The target was a glycosyltransferase family 4 protein from Bacteroidales.

Target sequence: MIEGVGFSSKSEVLYLGVRKKKIVNPNLKKTLDIPKGVVVLTTIGFNIRIKGFDILVKSIQSLMDSNRLKNDIIVLVIGISENSEDSNSLRQLIAEAGLNRKIMSLGIRNDINDILNISDIYLQPSRTEGLSLSIMEALNYSLPVIGTRVGGIPEIVHEGENGYLFEKENVEELSDRIEILVNNREVREMMGRKSKVISSRFTLANGVEKLASIYHQTN

Starting nanobody, numbered sequentially along the chain: QVQLVESGGGLVQAGDSLTLSCAASGRTFGIYIMGWFRQHPGKEREFVASIILSDDSTYYADSVKGRFTISRDDVKNMVYLQMNSLKPEDTAVYYCAAMHLRLGGEELKFYVYWGQGTQVTVSS

Predicted structure:
């Protein structure tokens, strides 16, 4: 049951981060050629610098170079428009880091629900952030979140409960937090359950009031 | 990445007191709860006490409440277990442990770092 549904059954009211959509492709991992047992990290954003995808690439490179992970990973980057300057830059960053088989830039997608459903960890390494609808969606899919301590992210990512916060630009902090979640399944599953609890607090009435509070704090 | 080393175990008489120490070293970021567990011969490890490092909130198993006190020294990265009024049934190997979650400190499965253990023997 979708939490917060109290309106017409024929119109889906867009709740701020609390709505879980129907899964359309149950075989998405196979379609994306993601092997069984691989831990899937996902991040959504439209711009490399604003969303910190350069920091993310460096963090994954550091983890691969140091051989710190007990499980294989795949990172899904969604939202960088294909054939844009950012798409070319991201492709170059990934290639220069030697991560072509670890980081997949999927472009703009209309199946975010299916992508989040196959994900194990959500990442938001943003340098700036106001309202983060992407984190709210990830919470609704029971994902632990690693996010920067900027904007409204600390309001919905609670350190040590549903994820971790790190200081913007800090490659090693991001690497360390990714390592914890990749290596410790019980930790990420418990944090995911906490994410779902937090997402349930964003009903229509509560969500509007909370967003107004976050908006005033960041502006 | 985190290493935990217990000390302070030994042989004592019933009614005596003993303090166990746990030194934490290495990359301790993201450790929110530390705890003590014990293992009686032939049994699984059982929860003894835990402390939440952010606010020093403490939790105890019923069998030790009122007799044992968990505390810490954040500067030295030390956690202690003060054990008073010891009984023969307190005889066990005591383990220090640490976890990356802020909740669930009584649950063995959430602890990811463990010490080697220190023997406590309480004679009648």
């Amino acid at each position: 049951m979708i939490e917060g549904v109290g309106f017409s059954s024929k119109s889906e009211v867009l709740y701020l981060g609390v709505r879980k959509k129907k899964i359309v492709n149950p075989n998405l991992k196979k379609t994306l050629d993601i092997p069984k047992g691989v831990v899937v990290l996902t991040t959504i954003g439209f711009n490399i610098r604003i969303k910190g995808f350069d920091i993310l690439v460096k963090s994954i490179q550091s983890l691969m170079d140091s051989n710190r992970l007990k499980n294989d990973i795949i990172v899904l980057v969604i939202g960088i428009s294909e054939n844009s300057e950012d798409s070319n830059s991201l492709r170059q960053l990934i290639a220069e880091a030697g991560l072509n088989r670890k980081i997949m830039s999927l472009g703009i997608r209309n199946d975010i629900n299916d992508i989040l459903n196959i994900s194990d960890i959500y990442l938001q390494p943003s340098r700036t952030e106001g309202l983060s609808l992407s984190i709210m969606e990830a919470l609704n899919y029971s994902l632990p979140v690693i996010g920067t301590r900027v904007g409204g992210i600390p309001e919905i990512v609670h350190e040590g409960e549903n994820g971790y916060l790190f200081e913007k630009e800090n490659v090693e902090e991001l690497s360390d937090r990714i390592e914890i979640l990749v290596n410790n399944r019980e930790v990420r599953e418990m944090m995911g359950r906490k994410s779902k609890v937090i997402s349930s607090r964003f009903t229509l009435a509560n969500g509007v009031e909370k967003l107004a509070s976050i908006y005033h704090q960041t502006n | 990445q985190v290493q935990l080393v217990e000390s302070g175990g030994g042989l004592v008489q019933a009614g005596d007191s003993l303090t166990l120490s746990c030194a934490a070293s290495g990359r301790t970021f993201g450790i929110y709860i530390m705890g003590w567990f014990r293992q009686h011969p032939g049994k699984e490890r059982e929860f003894v006490a835990s402390i939440i490092l952010s606010d020093d909130s403490t939790y105890y198993a019923d069998s030790v409440k009122g007799r044992f006190t968990i505390s810490r020294d954040d500067v030295k990265n030390m956690v202690y277990l003060q054990m008073n009024s010891l009984k023969p049934e307190d005889t066990a190997v005591y383990y220090c442990a640490a976890m990356h979650l802020r909740l669930g400190g009584e649950e063995l499965k959430f602890y990811v770092y463990w010490g080697q253990g220190t023997q406590v023997t309480v004679s009648s």

Every structure and binding outcome here was predicted, with no laboratory measurement behind it.

## Variant 1

We began with Y32E + H100Y + R102K + L108E. The binder's Tyr32 had hydrogen-bonded to target Glu159, His100 had made a backbone hydrogen bond to target Tyr164, and Arg102 had lain along target residues 159–161. Its Leu108 had no steady partner.

This variant scored below the starting design, which remained our reference. No reliable pose emerged. A glutamate beside the target's Glu159 may have been repelled, though any of the four substitutions could have contributed.

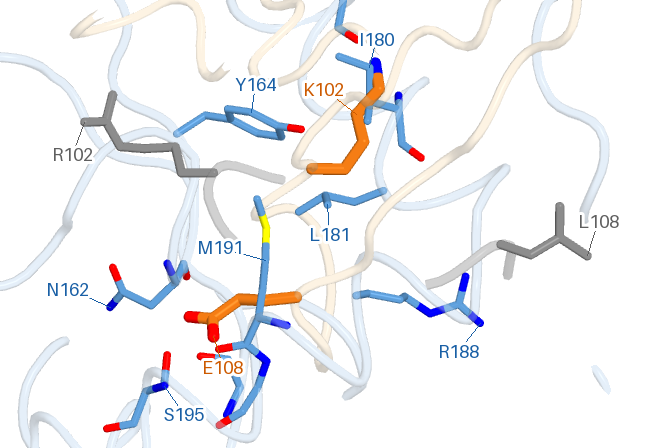
L108E and R102K overlaid on the earlier pose, with old side chains gray, new ones orange and target residues, including Tyr164, Asp176 and Ile180, blue. Each close-up shows one of several predicted models, with close polar atoms joined by dashes; the discussion ignores those that don't recur across predictions.

## Variant 2

Next came R27D + G30N + Y32W. The binder's Arg27 had formed a salt bridge with target Asp176, Gly30 had no stable contact, and Tyr32 had touched target Glu159, Gly160 and Tyr164.

The result was a poorer predicted binder, and its placement was uncertain. Reversing the charge at position 27 plausibly turned attraction to the target's aspartate into repulsion.

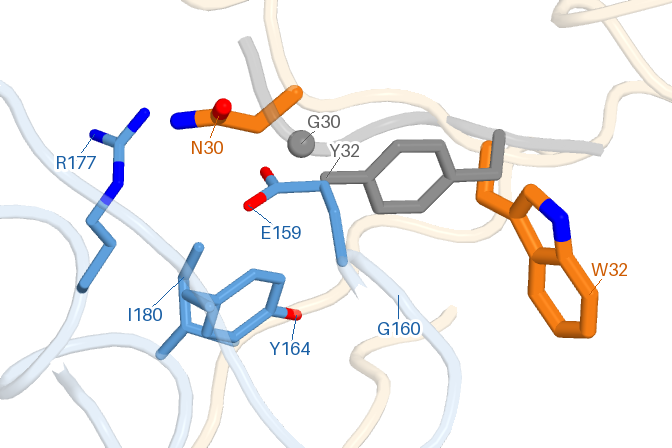
Y32W and G30N overlaid on the earlier pose, with target Glu159, Tyr164 and Arg177.

## Variant 3

In F29L + F110Y, the outgoing Phe29 had rested against target Asp176 and Arg177, and Phe110 against target Met190.

The score was about level, so the reference stayed. The binder's Leu29 touched target Glu173 and Arg177, while Tyr110 kept target Met190 and added Glu186. Apparently the contacts shifted with little net benefit.

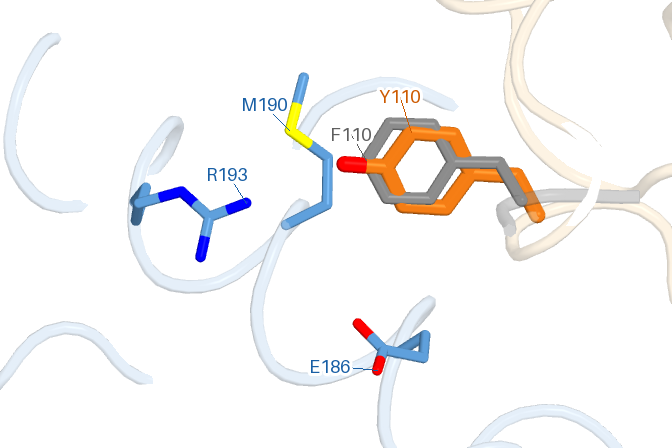
F110Y with target Glu186, Met190 and Arg193.

## Variant 4

G30Y + R102K changed two loops. The binder's Gly30 in CDR1 had no regular partner, while Arg102 in CDR3 had packed along target Glu159, Gly160 and Glu161.

This pair scored above the reference and replaced it. Tyr30 hydrogen-bonded to target Asp176 and packed against that residue, Arg177 and Ile180, although the binder's Phe29 lost its packing on target Arg177. Lys102 kept a backbone-to-backbone hydrogen bond with target Gly160 and added a bond to the backbone of Glu159. Filling an unused spot on the target helix probably helped, but both substitutions added hydrogen bonds.

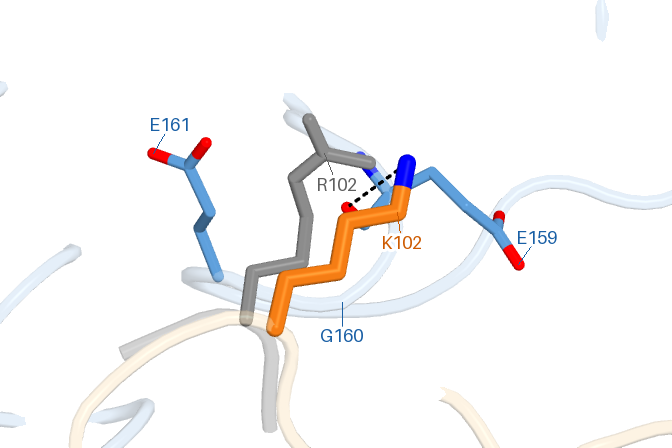
R102K with target Glu159, Gly160 and Glu161.

## Variant 5

Then came R27K + F29L + Y30H + F110R. In the reference, Arg27 bridged to target Asp176 and Glu179, Phe29 grazed target Arg177, Tyr30 bonded to target Asp176, and Phe110 lay on target Glu186 and Met190.

By the score this was far inferior, and it had no dependable pose. Histidine may have been too short to replace the tyrosine, and arginine would have put a positive charge near the target's Arg193.

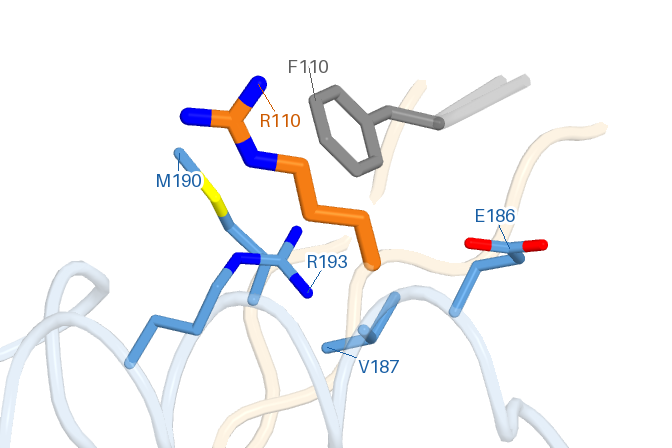
F110R overlaid on the earlier pose, with target Glu186, Met190 and Arg193.

## Variant 6

L101M + F110Y stayed within CDR3. The binder's Leu101 had sat on a hydrophobic patch of target Val187, Met190 and Met191, with Phe110 nearby on target Glu186 and Met190.

Here was a better predicted binder, and it became the reference. Met101 covered the same patch, perhaps fitting it more flexibly. Tyr110 retained the packing and gained a hydrogen bond to target Arg193. That bond had been absent in variant 3, so the tyrosine's value may have depended on the other substitutions.

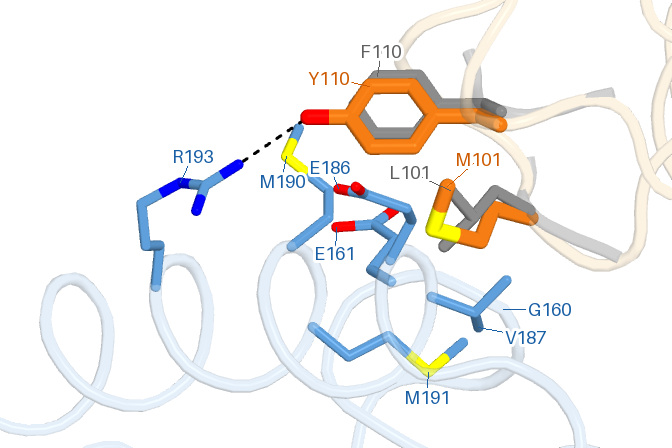
L101M and F110Y with target Val187, Met190, Met191 and Arg193.

## Variant 7

Consider F29V + Y32Q + H100Y + E107N. The binder's Phe29 had only brushed target Asp176, Tyr32 had bonded to and packed on target Glu159, and His100 had engaged target Tyr164 and Ile180. Its Glu107 lacked a steady contact.

The variant was superior by the score, and all four substitutions went forward. Gln32 preserved the hydrogen bond, Tyr100 kept the histidine's partners, and neither Val29 nor Asn107 settled against the target. These contacts did not explain the gain. They did suggest, since H100Y and R102K were now both accepted, that variant 1 had suffered from its glutamates.

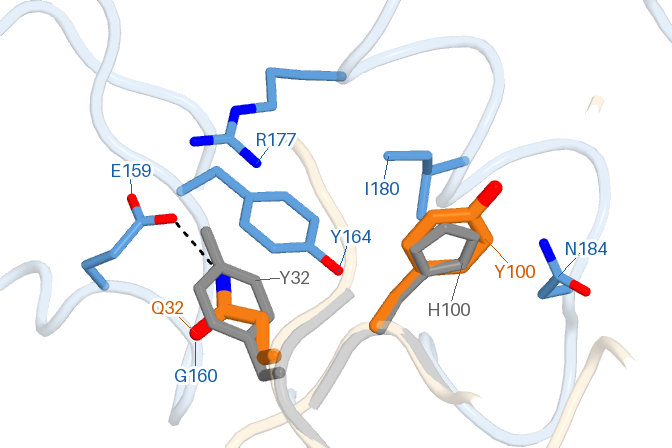
H100Y and Y32Q with target Glu159, Tyr164 and Ile180.

## Variant 8

R27F + Y110N altered both ends of the interface. The binder's Arg27 had paired with target Asp176 and Glu179, while Tyr110 had packed on target Glu186 and Met190 and bonded to Arg193.

It scored far below the reference, without a convincing pose. Phenylalanine could not form salt bridges, and asparagine was probably too small to replace the ring.

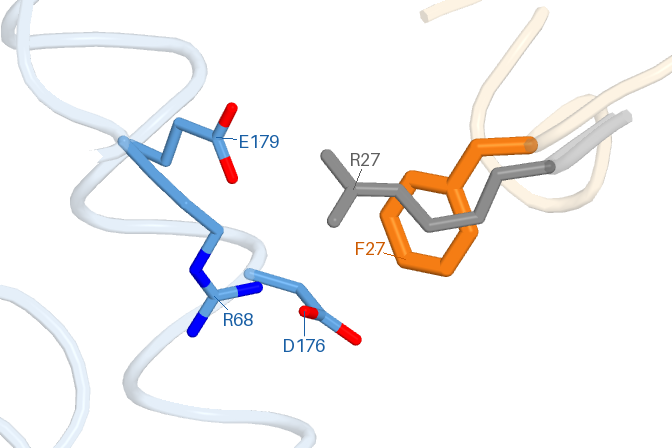
R27F with target Arg68, Asp176 and Glu179.

## Variant 9

With Y30R + V112I, the residues replaced were Tyr30, which had lain across target Asp176, Arg177 and Ile180, and Val112, which had touched target Asn184.

A much poorer predicted binder resulted, with no settled position on the target. Arginine might have paired with target Asp176, but it would also have faced the positive Arg177. The isoleucine's share remained unknown.

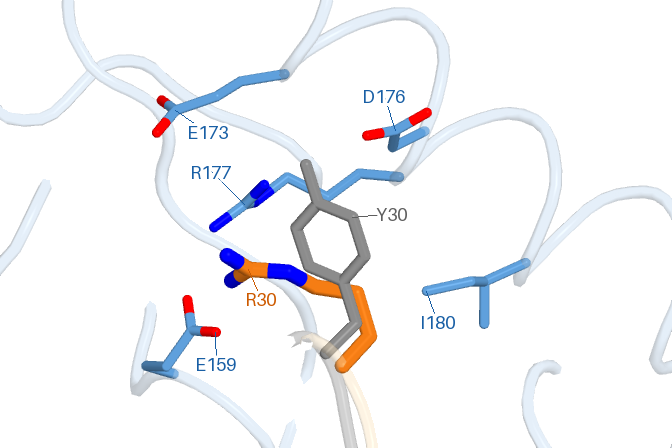
Y30R with target Asp176, Arg177 and Ile180.

## Variant 10

Y30I + Y100R + L103F + Y110K followed. The binder's Tyr30, Tyr100 and Tyr110 had hydrogen-bonded to target Asp176, Tyr164 and Arg193 respectively, Tyr100 through a backbone bond. Its Leu103 had touched target Glu161, Met190 and Lys194.

The score fell far below the reference's, and the pose was unresolved. Removing three rings probably sacrificed much packing, while placing charges beside the target's hydrophobic Ile180 and Met190.

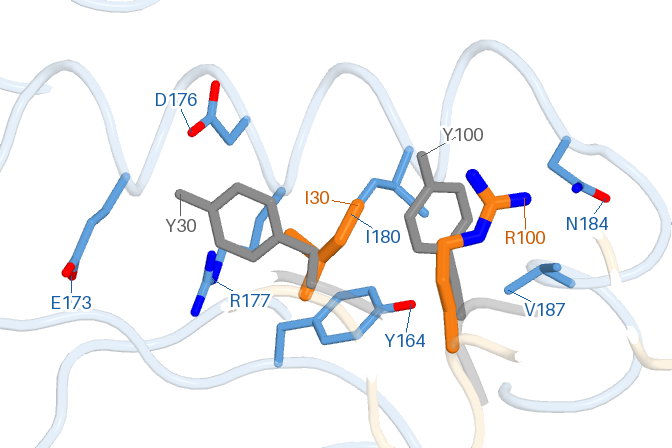
Y100R and Y30I with target Tyr164, Asp176, Arg177 and Ile180.

## Variant 11

R27N + Y30R + Y100W + Y110L touched related ground. The binder's Arg27 and Tyr30 had shared target Asp176, Tyr100 had leaned on target Ile180, and Tyr110 had reached target Arg193.

This combination was greatly inferior by the score and yielded no trustworthy pose. Asparagine lacked the charge for salt bridges and leucine the hydroxyl for hydrogen bonding, so several losses may have compounded.

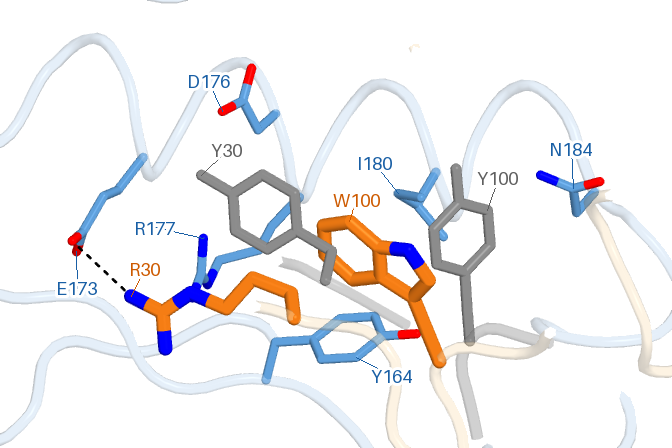
Y30R and Y100W with target Tyr164, Asp176, Arg177 and Ile180.

## Variant 12

Y100V + M101R + L103N + Y110P all lay in CDR3. The binder's Tyr100 had packed on target Ile180, while Met101, Leu103 and Tyr110 had surrounded target Met190.

The variant was a far poorer predicted binder, and could not be placed with confidence. Arginine and asparagine were likely poor partners for that greasy surface, and proline may have distorted the loop.

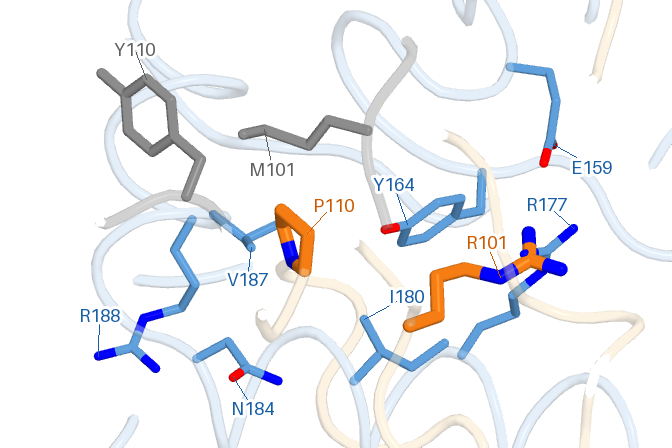
M101R and Y110P overlaid on the earlier pose, with target Tyr164, Ile180 and Val187.

## Variant 13

Y30F + L103F introduced two phenylalanines. The binder's Tyr30 had offered its hydroxyl to target Asp176, and Leu103 had packed against target Glu161, Met190 and Lys194.

It scored far below the reference. Both new rings kept their predecessors' packing partners, but the hydrogen bond to target Asp176 disappeared, as did the one between binder Tyr110 and target Arg193. Those polar contacts seemed to matter, although the two substitutions' effects could not be separated.

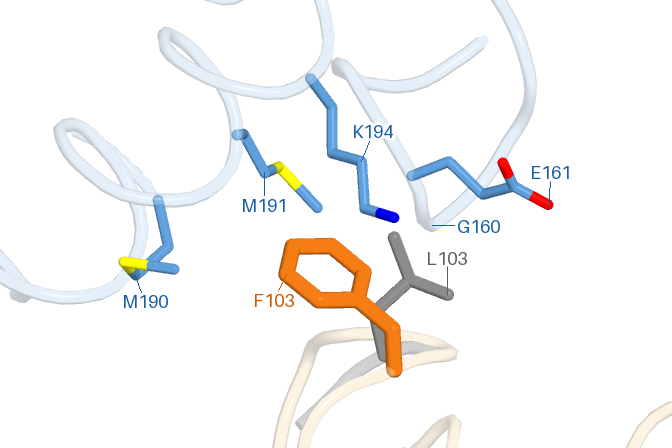
L103F with target Glu161, Met190 and Lys194.

## Variant 14

In R27Y + Y100R + L103E + Y110F, the outgoing Arg27 had bridged to target Asp176 and Glu179, and Tyr100 had met target Tyr164 and Ile180. The binder's Leu103 and Tyr110 had both touched target Met190.

By the score it was markedly inferior, and no credible pose appeared. Losing the salt bridges while adding charges beside hydrophobic target residues offered a plausible explanation.

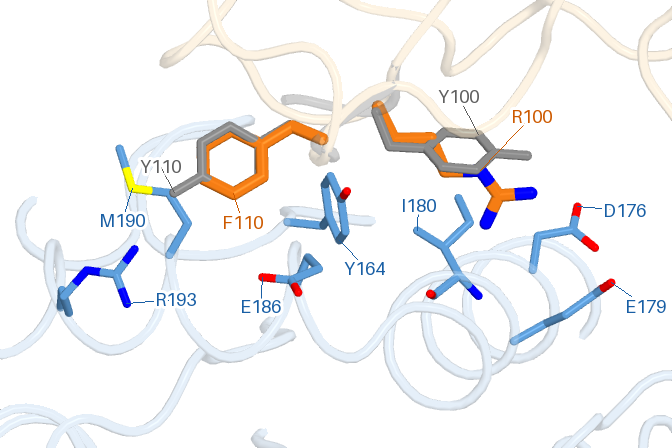
Y100R and Y110F overlaid on the earlier pose, with target Tyr164, Ile180, Met190 and Arg193.

## Variant 15

Y110S + V112A shortened two side chains. The binder's Tyr110 had spanned target Glu186, Met190 and Arg193, and Val112 had rested on target Asn184.

This was a much poorer predicted binder. Ser110 retained only target Met190, and Ala112 scarcely reached target Asn184, although the binder's Tyr100 picked up that contact. Serine's hydroxyl apparently could not do the job without the ring's reach.

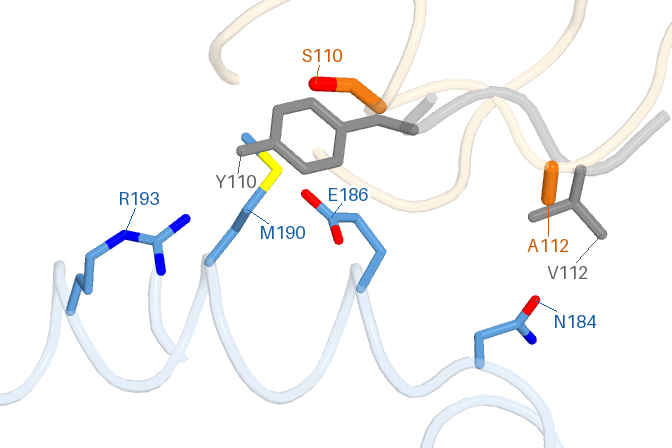
Y110S and V112A with target Asn184, Glu186, Met190 and Arg193.

## Variant 16

I33S + G104E + L108A changed three binder residues with no lasting target contact.

The variant scored above the reference and took its place. The new residues made no steady contacts either. Elsewhere, the binder's Gln32 gained packing on target Gly160 and Lys109 on target Glu186, while Leu103 let go of target Glu161 and Lys194. An indirect adjustment of the loops may have been responsible.

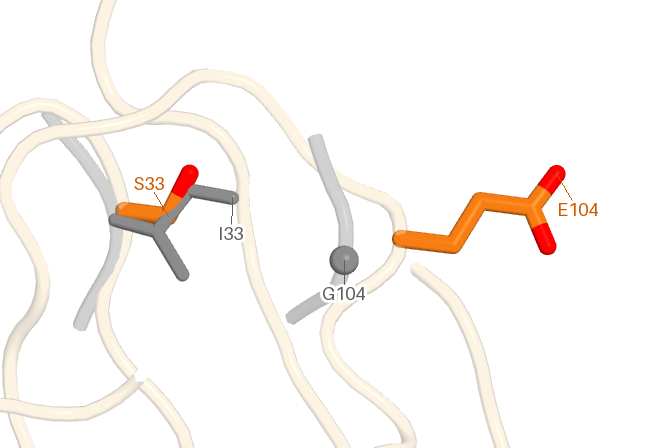
I33S and G104E, with no target residue near enough to draw.

## Variant 17

R27K + Y100L + L103F revisited three contacts. The binder's Arg27 had paired with target Asp176 and Glu179, Tyr100 had met target Tyr164 and Ile180, and Leu103 had touched target Met190.

It was inferior by the score and was not kept. Lys27 bridged to target Glu172 and Asp176, while Leu100 and Phe103 retained their predecessors' partners. The binder's Tyr30, however, lost its packing on target Ile180, which may have contributed.

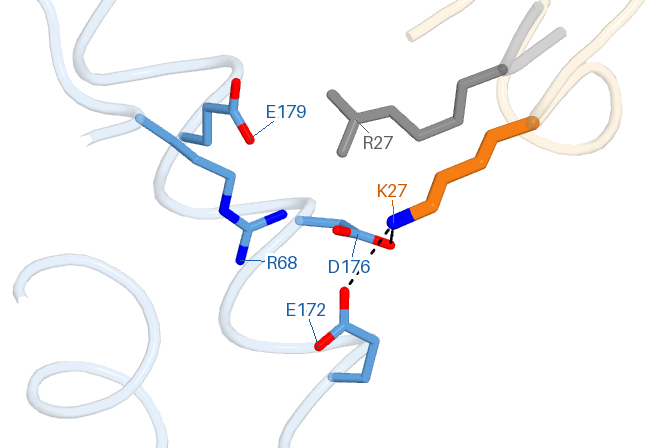
R27K with target Arg68, Glu172, Asp176 and Glu179.

## The resulting design

The best design was variant 16, which carried the substitutions of variants 4, 6 and 7 alongside its own. It scored far above the start, with a confidently predicted interface.

Final sequence: QVQLVESGGGLVQAGDSLTLSCAASGRTVYIQSMGWFRQHPGKEREFVASIILSDDSTYYADSVKGRFTISRDDVKNMVYLQMNSLKPEDTAVYYCAAMYMKLEGENAKYYVYWGQGTQVTVSS

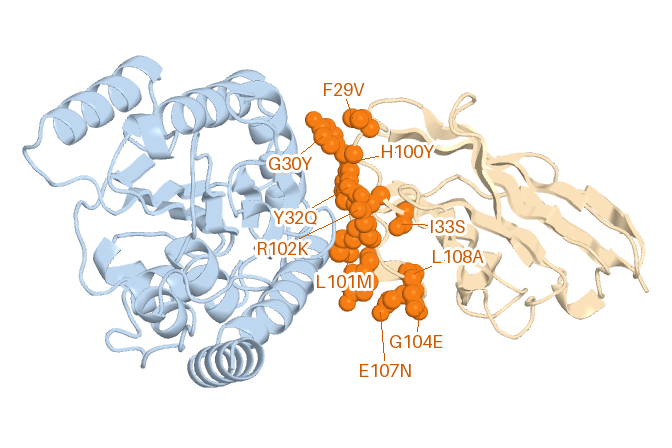
The whole final complex, with the target pale blue, the binder pale orange and side chains that differ from the start as orange spheres.

So what did the predictions favor? In CDR1, they favored Arg27 pairing with target Asp176 and Glu179, despite the like-charged Arg68 nearby. Position 30 suited tyrosine, with a ring to cover target Arg177 and Ile180 and a hydroxyl for Asp176. Position 32 suited a neutral hydrogen-bond donor, such as glutamine, for target Glu159.

In CDR3, they favored Tyr100 against target Ile180, with its backbone bond to Tyr164, and Lys102 bonding to the target backbone at Glu159 and Gly160. Hydrophobic Met101 and Leu103 covered the patch around target Met190. Tyr110 joined them and reached target Arg193, flanked by Lys109 in a salt bridge with target Glu186 and Val112 on target Asn184.

The predictions argued against removing the positive charge at binder position 27, losing the hydroxyl at 30, placing an acid at 32, shrinking 110, or putting charges against the target's hydrophobic patches. Since every variant combined substitutions, these single-position preferences remained inferences.